Engineer: The target is a YCII-related domain-containing protein from a Porticoccaceae bacterium.

Target sequence: MPYLVLCNDSFDGETLRNQYLQEHLKYIEDVLGKICVAGPTIKFGDQYSGSCFIYKTDELASAKKLLENDPYHMRGVYKSCSFVRFVPAAGNWIGGVTW

Starting nanobody, numbered sequentially rather than by an antibody scheme: QVQLVESGGGVVQPGRSLRLSCAASGSISGIILVGWYRQAPGKQRELVASIYVRGRAGNYADSVKGRFTISRDNSKNTMYLQMNSLKPEDTAVYYCYALKSIEEDEYTIRQDNYWGQGTQVTVSS

In silico complex, binder last:
Amino acid sequence: MPYLVLCNDSFDGETLRNQYLQEHLKYIEDVLGKICVAGPTIKFGDQYSGSCFIYKTDELASAKKLLENDPYHMRGVYKSCSFVRFVPAAGNWIGGVTW
Amino acid sequence: QVQLVESGGGVVQPGRSLRLSCAASGSISGIILVGWYRQAPGKQRELVASIYVRGRAGNYADSVKGRFTISRDNSKNTMYLQMNSLKPEDTAVYYCYALKSIEEDEYTIRQDNYWGQGTQVTVSS
Repeated sequence: MPYLVLCNDSFDGETLRNQYLQEHLKYIEDVLGKICVAGPTIKFGDQYSGSCFIYKTDELASAKKLLENDPYHMRGVYKSCSFVRFVPAAGNWIGGVTW
Repeated sequence: QVQLVESGGGVVQPGRSLRLSCAASGSISGIILVGWYRQAPGKQRELVASIYVRGRAGNYADSVKGRFTISRDNSKNTMYLQMNSLKPEDTAVYYCYALKSIEEDEYTIRQDNYWGQGTQVTVSS
């Protein structure tokens, strides 16, 4: 049972994303087995405004630790991050439907 | 809240050294990153050095690598910038910086930035 984490960028997020991209990518590779899916989000035009992570864990504390160890978190890319328990019910990424 | 107070700035000749200090006070629990920025007249504020509170290695701007060293004394809640082999190009106001991570509620993490008032460093003959 995954946790969905939605992060919204700080005002300086674009600059910090560019500066720390390689550290972030290395971290993602290191913990890839604990990620169902992750990617940047876009609210305005083509500019990234946040990130979405779906972590493979049913423990809130574990999801927080995964986010907190991310260089993007540690460098202040994100102004805020919200955590919700996610129940995948349908989608081609999960093999169709669960009913 | 967090207060940051810099000291150690001054006027020095090229090739000399200075050590900046930054004392943190207030609600300092939750600070995850500390560092130094600088701003020269007519330029944008730029990162000089930073270090994770739980880390040992500093991160440095290319222009200061090998000359500047960031360090911390956790017992005094104080951060330092040792600046060796100073050049005229290092002339700027130096600002202490901290990033604090706050659990806003059980399901939300928020990050806040804090800045000192700055200390002047002038490198001239």

Analyst: All structures and binding outcomes here are computed predictions, not measurements.

Engineer: The first round is Y52F+Y107F. The binder's Tyr52, in CDR2, rests against target Met74 and Arg75 and hydrogen-bonds to Arg75. Its Tyr107, in CDR3, touches target Leu60 and pairs backbone to backbone with Phe83. Better binder, worse binder, or equivalent?

Analyst: A better binder, as predicted, and it becomes the reference, the design that further mutations build on. Both phenylalanines keep those contacts, apart from the hydrogen bond to Arg75, while binder Ile32 and Leu33 loosen against the target. The hydroxyls seem dispensable, but the contacts don't explain the gain, and this round cannot credit either mutation alone.

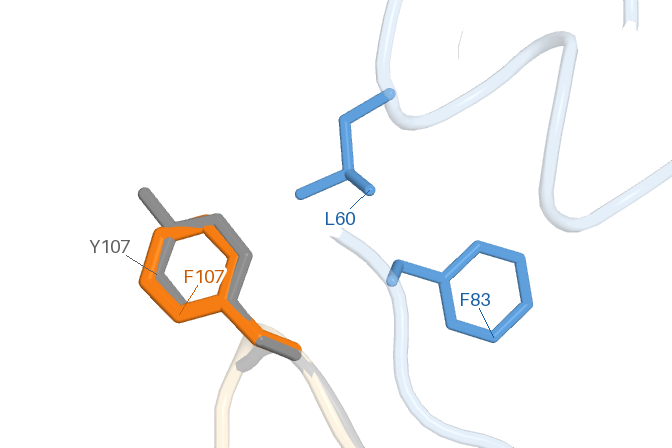
Y107F beside target Leu60 and Phe83, with the old side chain gray, the new one orange and target residues blue. Dashes in these pictures mark polar contacts in a single prediction; the text counts only contacts that most of the models share.

Engineer: In CDR2, Asn59 hydrogen-bonds to target Tyr20. Is the N59D variant worse at binding than the reference?

Analyst: No, it's predicted to be better, and it carries forward. Asp59 keeps that bond, lies against the Tyr20 ring and adds a hydrogen bond to Gln19 on the same target helix. A carboxylate is a strong hydrogen-bond acceptor, which probably suits these donors.

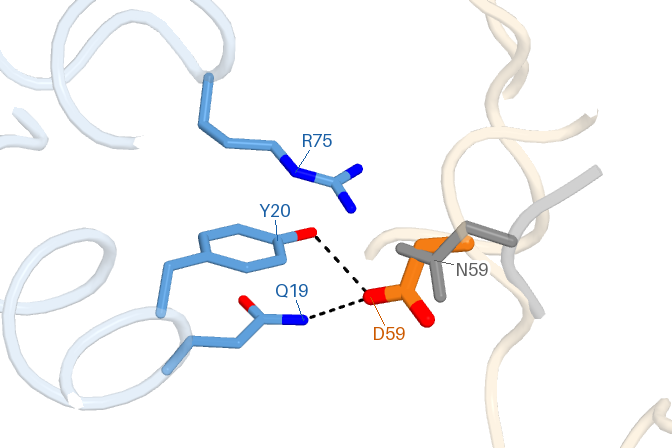
N59D with target Gln19, Tyr20 and Arg75.

Engineer: Glu106 in CDR3 leans on target Leu60, and its backbone hydrogen-bonds to Lys64. Does E106F make the binder stick better?

Analyst: No, it makes predicted binding worse, so Glu106 stays. Phe106 makes the same contacts, leaving no clear cause. A bulky hydrophobic ring may be a poor substitute for a flexible polar chain here, even beside a leucine.

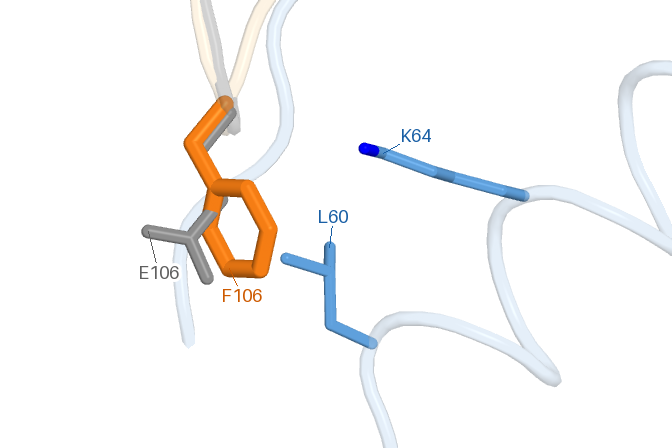
E106F with target Leu60 and Lys64.

Engineer: Binder Asp59 bonds to target Gln19 and Tyr20. Gln111 in CDR3 sits against target His73, hydrogen-bonds to its backbone, and uses its own backbone to hold Lys79. Any binding penalty from D59N+Q111L?

Analyst: Yes, a large predicted penalty, and neither is kept. Asn59 retains only the Tyr20 hydrogen bond. Leu111 touches target His73 and Tyr78 and keeps the Lys79 bonds, but cannot bond to the His73 backbone. Undoing the earlier gain at 59 probably costs something, and losing the glutamine amide may add to it.

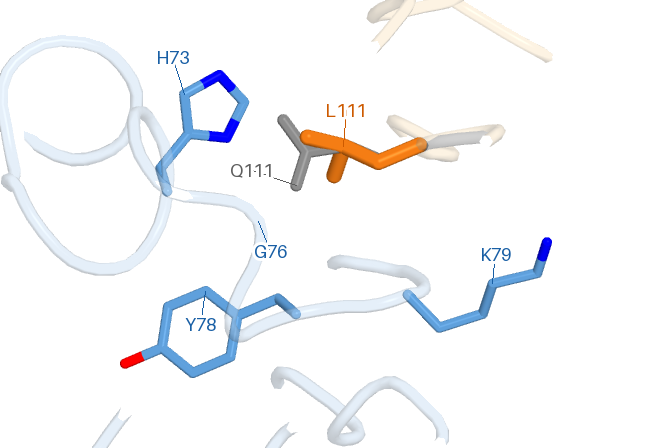
Q111L with target His73, Gly76, Tyr78 and Lys79.

Engineer: Asp112 in CDR3 forms a salt bridge with target Lys79. Is D112R better, worse, or the same as the reference?

Analyst: About the same in the predictions, so it isn't adopted. Arg112 finds no lasting partner, and binder Gln111 loses one bond to Lys79. Since even a charge reversal is tolerated, that salt bridge probably contributes little.

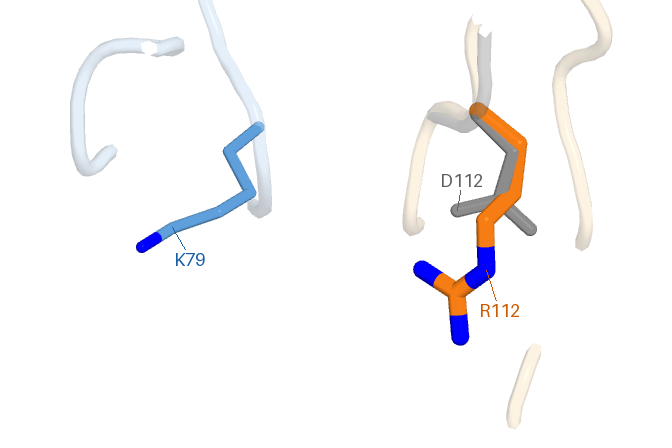
D112R with target Lys79.

Engineer: F107Y restores the hydroxyl on the binder ring that meets target Leu60, where the backbone pairs with Phe83. Better binder, worse binder, or equivalent?

Analyst: Equivalent, as modelled, and Phe107 stays. Tyr107 makes both contacts too. This indifference to the hydroxyl suggests that the first round's gain comes mainly from Y52F.

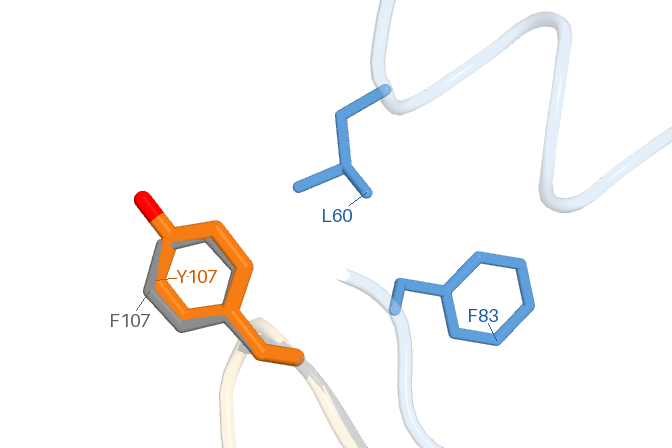
F107Y with target Leu60 and Phe83.

Engineer: Back to binder Glu106, with its contact to target Leu60 and backbone bond to Lys64. Is E106Q worse at binding than the reference?

Analyst: No, they're predicted to be comparable, and the reference stands. Gln106 keeps the backbone bond but leaves Leu60. Neither the charge nor that packing seems essential, so phenylalanine's penalty more likely reflects its shape or hydrophobicity.

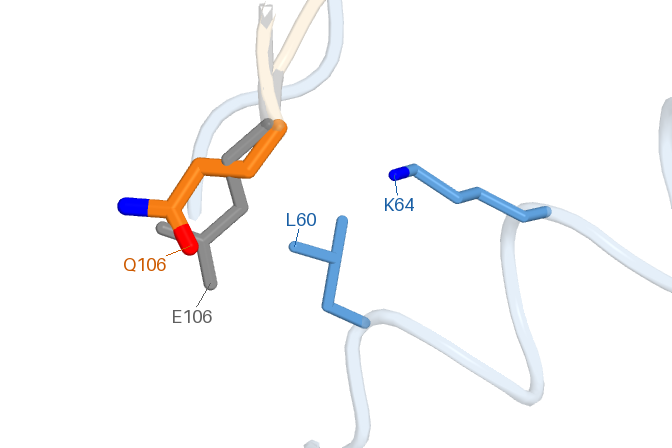
E106Q with target Leu60 and Lys64.

Engineer: Glu103 in CDR3 makes a salt bridge with target Lys64 but also lies near the negative Glu68. Does E103R improve binding?

Analyst: No, computed binding is worse, and it is dropped. Arg103 inverts the arrangement, bridging to Glu68 while facing the positive Lys64, and binder Ser101 gains a hydrogen bond to target His73. Of the two charges on this helix, Lys64 appears the more useful partner.

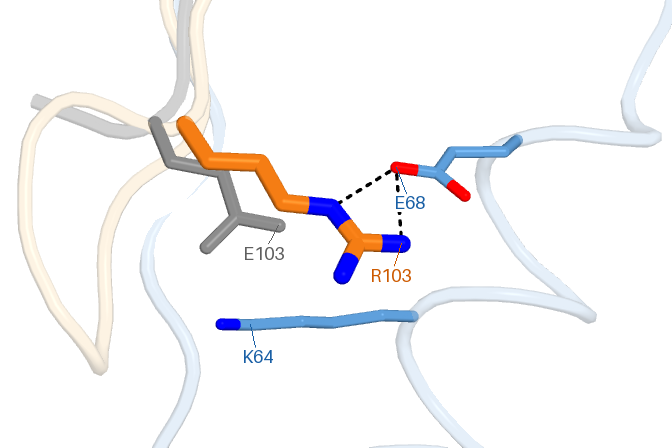
E103R with target Lys64 and Glu68.

Engineer: Ile32 in CDR1 only grazes target His73 and Met74, while binder Phe107 meets Leu60 and Phe83. Any binding penalty from I32Q+F107Y?

Analyst: None predicted, and no bonus either, so neither is kept. Gln32 hydrogen-bonds to the backbone of His73 and Met74, and Tyr107 preserves the existing contacts. The new bonds may only repay the cost of taking polar groups out of water.

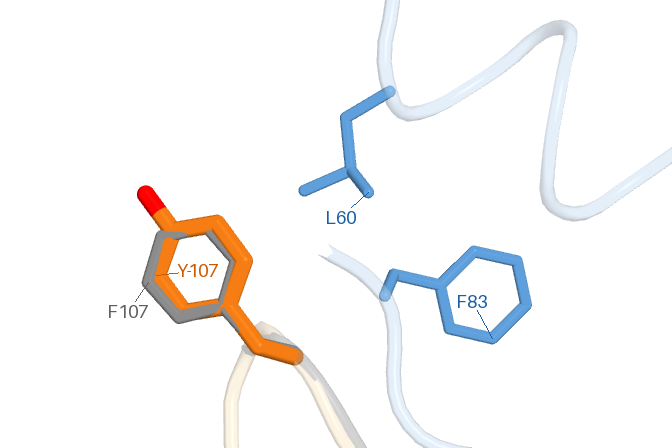
F107Y with target Leu60 and Phe83.

Engineer: Now F107Y+I109P. Binder Phe107 has those same contacts, and Ile109 in CDR3 nestles against target Glu68 and Phe83 while pairing with the backbone of Cys81. Better, worse, or the same?

Analyst: Far worse in the predictions, and it is discarded. The binder cannot be placed reliably on the target, so there are no new contacts to describe. F107Y alone is neutral, which points to the proline. It lacks a backbone NH and restricts the chain's shape, so it probably disrupts pairing with the target strand.

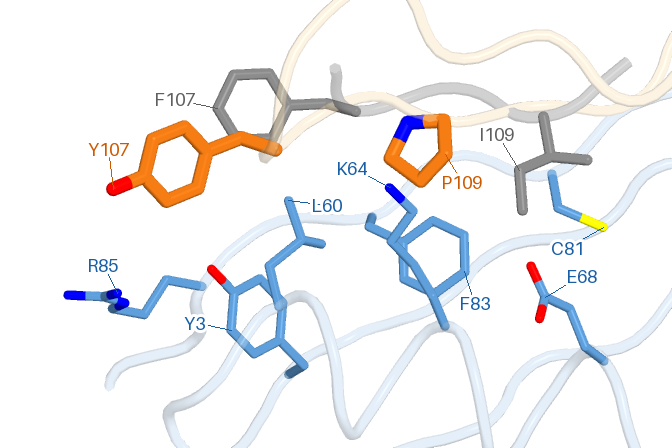
F107Y+I109P with nearby target residues, including Leu60, Glu68, Cys81 and Phe83.

Engineer: Evaluate E103P, which replaces the binder glutamate bridging to target Lys64 near Glu68: better binder, worse binder, or equivalent?

Analyst: A worse binder, by prediction, so Glu103 remains. Pro103 has no stable contact with the target. Proline may also distort the loop, but both replacements at 103 lose the Lys64 bridge, the simplest shared explanation.

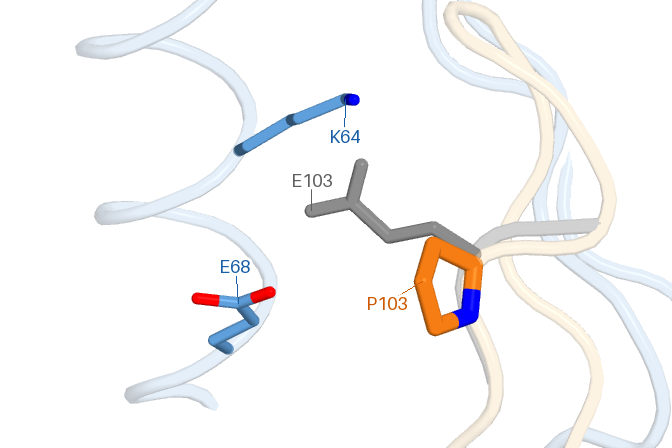
E103P with target Lys64 and Glu68.

Engineer: Binder Phe107 and Gln111 rest on target Leu60 and His73 respectively, besides making their hydrogen bonds. Is F107E+Q111R worse at binding than the reference?

Analyst: Yes, far worse as modelled, and both are rejected. Glu107 and Arg111 still pair with the target strand, and Arg111 bonds to the His73 backbone, but both packing contacts vanish. Target Lys79 also loses one bond to position 111 and its bridge to binder Asp112. New contacts from binder Leu33 and Ser50 to target Arg75 don't compensate. Lost packing and a positive charge near Lys79 are plausible causes, though the two mutations can't be separated.

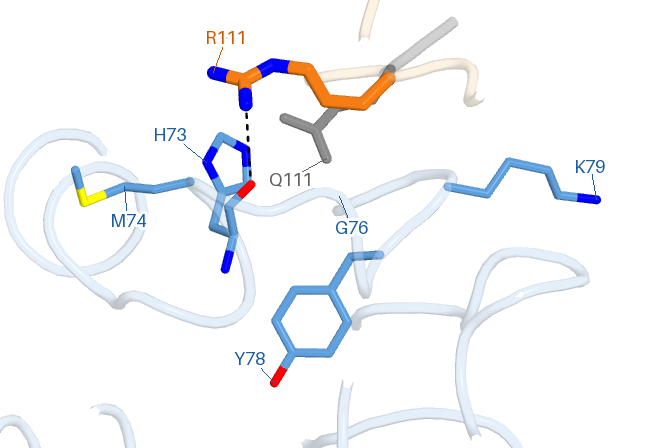
Q111R with target His73, Met74, Gly76, Tyr78 and Lys79.

Engineer: Binder Phe52 lies against target Met74 and Arg75, and binder Gln111 holds His73 and Lys79. Does F52W+Q111S make the binder stick better?

Analyst: No, it weakens predicted binding, and the reference is unchanged. Trp52 touches the same pair, and binder Ser50 and Asp59 gain a hydrogen bond and a salt bridge to Arg75. Ser111 keeps the Lys79 bonds but no longer reaches His73. That loss may matter, although the larger ring at 52 could also be responsible.

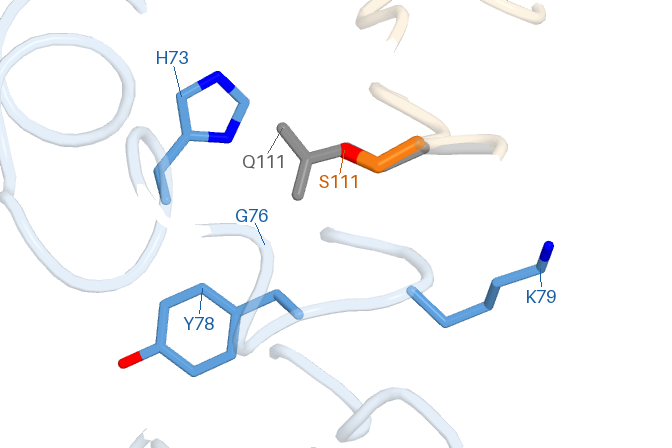
Q111S with target His73, Gly76, Tyr78 and Lys79.

Engineer: Ser101 in CDR3 just brushes target His73. Any binding penalty from S101L?

Analyst: Yes, a penalty is predicted, so serine stays. Leu101 presses against His73, but binder Gln111 loses its own packing there, and binder Ile109 comes away from target Glu68. The branched side chain seems to gain its contact by displacing useful neighbours.

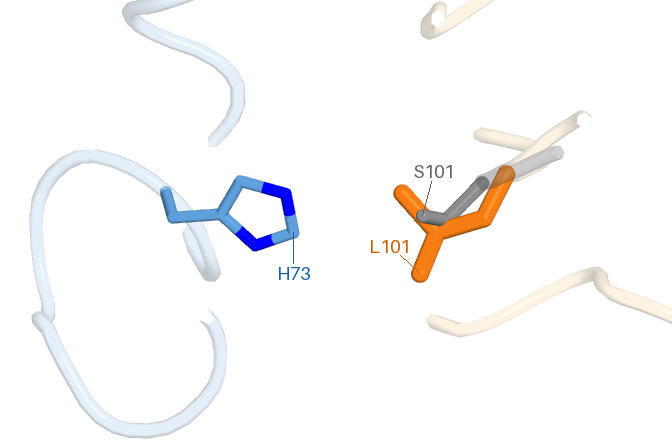
S101L with target His73.

Engineer: Asn113 in CDR3 has no consistent contact with the target. Is N113K better, worse, or the same?

Analyst: Better in the predictions, and it becomes the reference. Lys113 forms a salt bridge with target Asp12, hydrogen-bonds to Ser10 and the Gly76 backbone, and rests against Gly76. Its length and positive tip probably let it reach a cluster of loop oxygens that asparagine leaves unused.

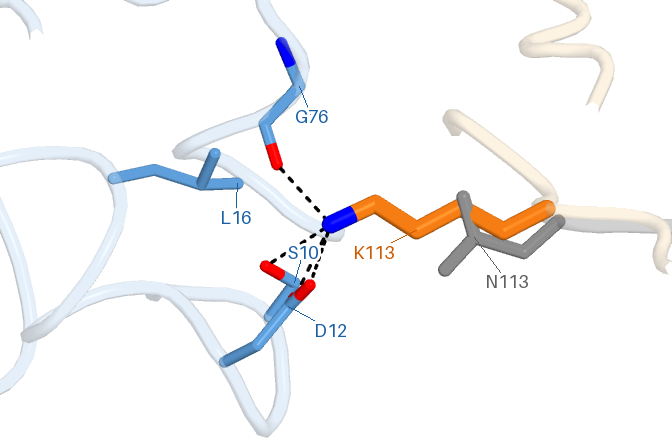
N113K with target Ser10, Asp12, Leu16 and Gly76.

Engineer: Leu33 in CDR1 makes only glancing contact with target Met74 and Arg75. Evaluate L33S: better binder, worse binder, or equivalent?

Analyst: A worse binder, as computed, so Leu33 is retained. Ser33 still skims Met74, and so small a contact change hardly explains the result. Leucine may help support the surrounding binder loops.

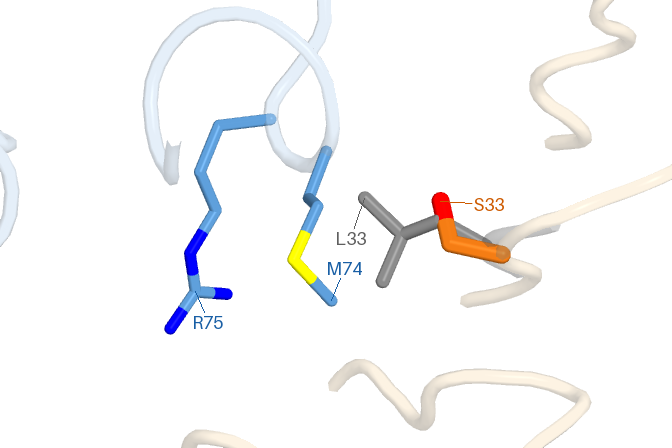
L33S with target Met74 and Arg75.

Engineer: Ile102 in CDR3 has no regular partner on the target. Is I102D worse at binding than the reference?

Analyst: No, predicted binding is comparable, and it isn't carried forward. Asp102 finds no partner either, though binder Arg110 stops leaning on target Lys79. Position 102 probably faces solvent, where a charge is easily accommodated.

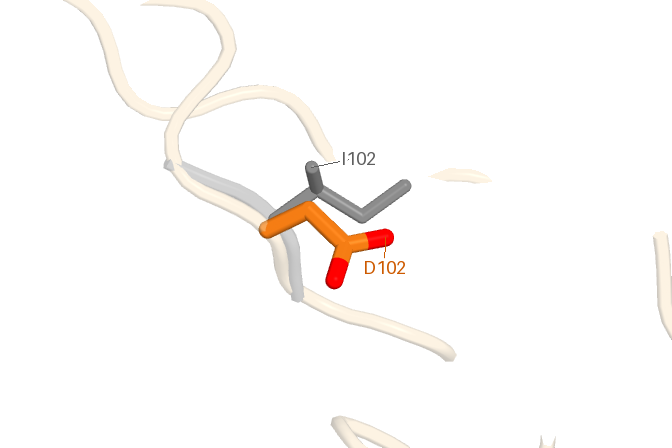
I102D, with no target residue close enough to be drawn.

Engineer: Returning to binder Asp112 and its salt bridge with target Lys79, does D112F improve binding?

Analyst: No, modelled binding stays roughly where it is, and Asp112 remains. Phe112 makes no persistent contact, binder Arg110 moves off Lys79, and binder Arg56 leaves target Met74. As with arginine here, the bridge looks expendable.

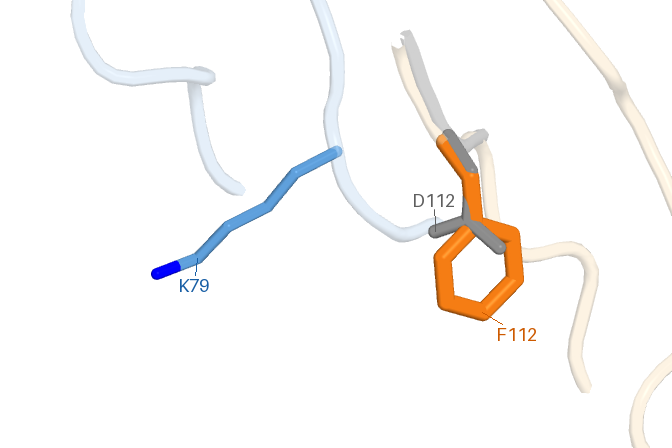
D112F with target Lys79.

Engineer: Binder Ser101 is still at the very edge of target His73. Any binding penalty from S101Q?

Analyst: None expected, and no bonus either, so the reference holds. Gln101 hydrogen-bonds to target Glu68 and His73 and lies against Glu68, while binder Ile32 loses its packing with Met74. A flexible polar chain seems to fit more easily than leucine, but extra hydrogen bonds again bring no clear gain.

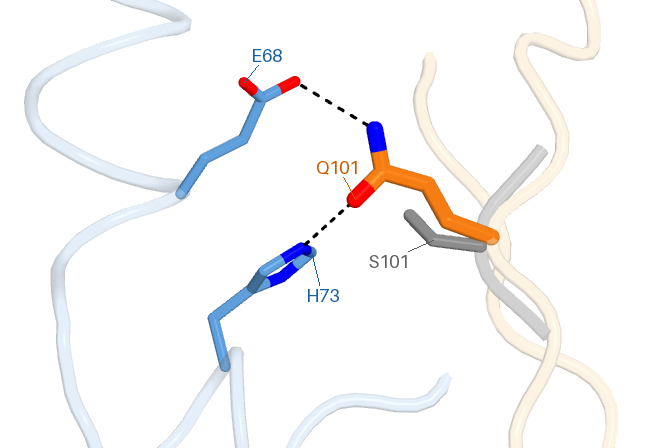
S101Q with target Glu68 and His73.

Engineer: Which design is best overall?

Analyst: The one carrying Y52F+N59D+Y107F+N113K. It is predicted to bind far better than the start, and its interface is modelled with confidence.

Final sequence: QVQLVESGGGVVQPGRSLRLSCAASGSISGIILVGWYRQAPGKQRELVASIFVRGRAGDYADSVKGRFTISRDNSKNTMYLQMNSLKPEDTAVYYCYALKSIEEDEFTIRQDKYWGQGTQVTVSS

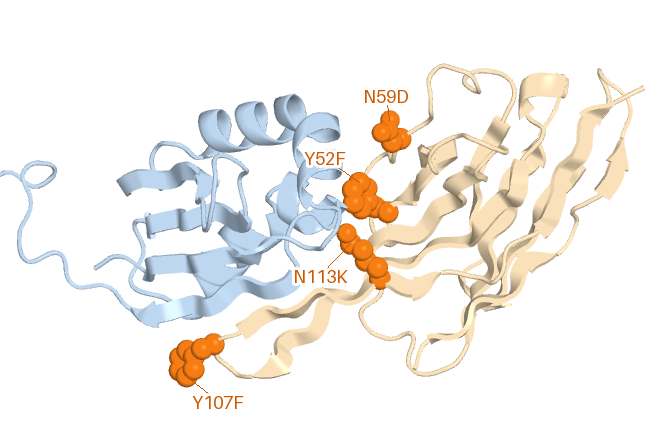
The whole final complex, with the target pale blue, the binder pale orange and the side chains that differ from the start as orange spheres.

Engineer: What does this target want from a binder?

Analyst: The predictions favor a CDR3 whose backbone at 107, 109 and 111 pairs with the target strand at Phe83, Cys81 and Lys79. Along it, they favor phenylalanine or tyrosine at 107 against target Leu60, isoleucine at 109, and glutamine at 111 against target His73, though the evidence for needing these side chains comes from paired mutations.

Around that core, they favor phenylalanine at 52 against target Met74 and Arg75, leucine at 33, and three well-placed binder charges: Asp59 by target Tyr20, Glu103 by target Lys64, and Lys113 by target Asp12. Binder positions 32, 102 and 112 look tolerant.

They disfavor proline at 103 and probably 109, arginine at 103, serine at 33, and added hydrophobic bulk at 101 or 106, where polar side chains fare better.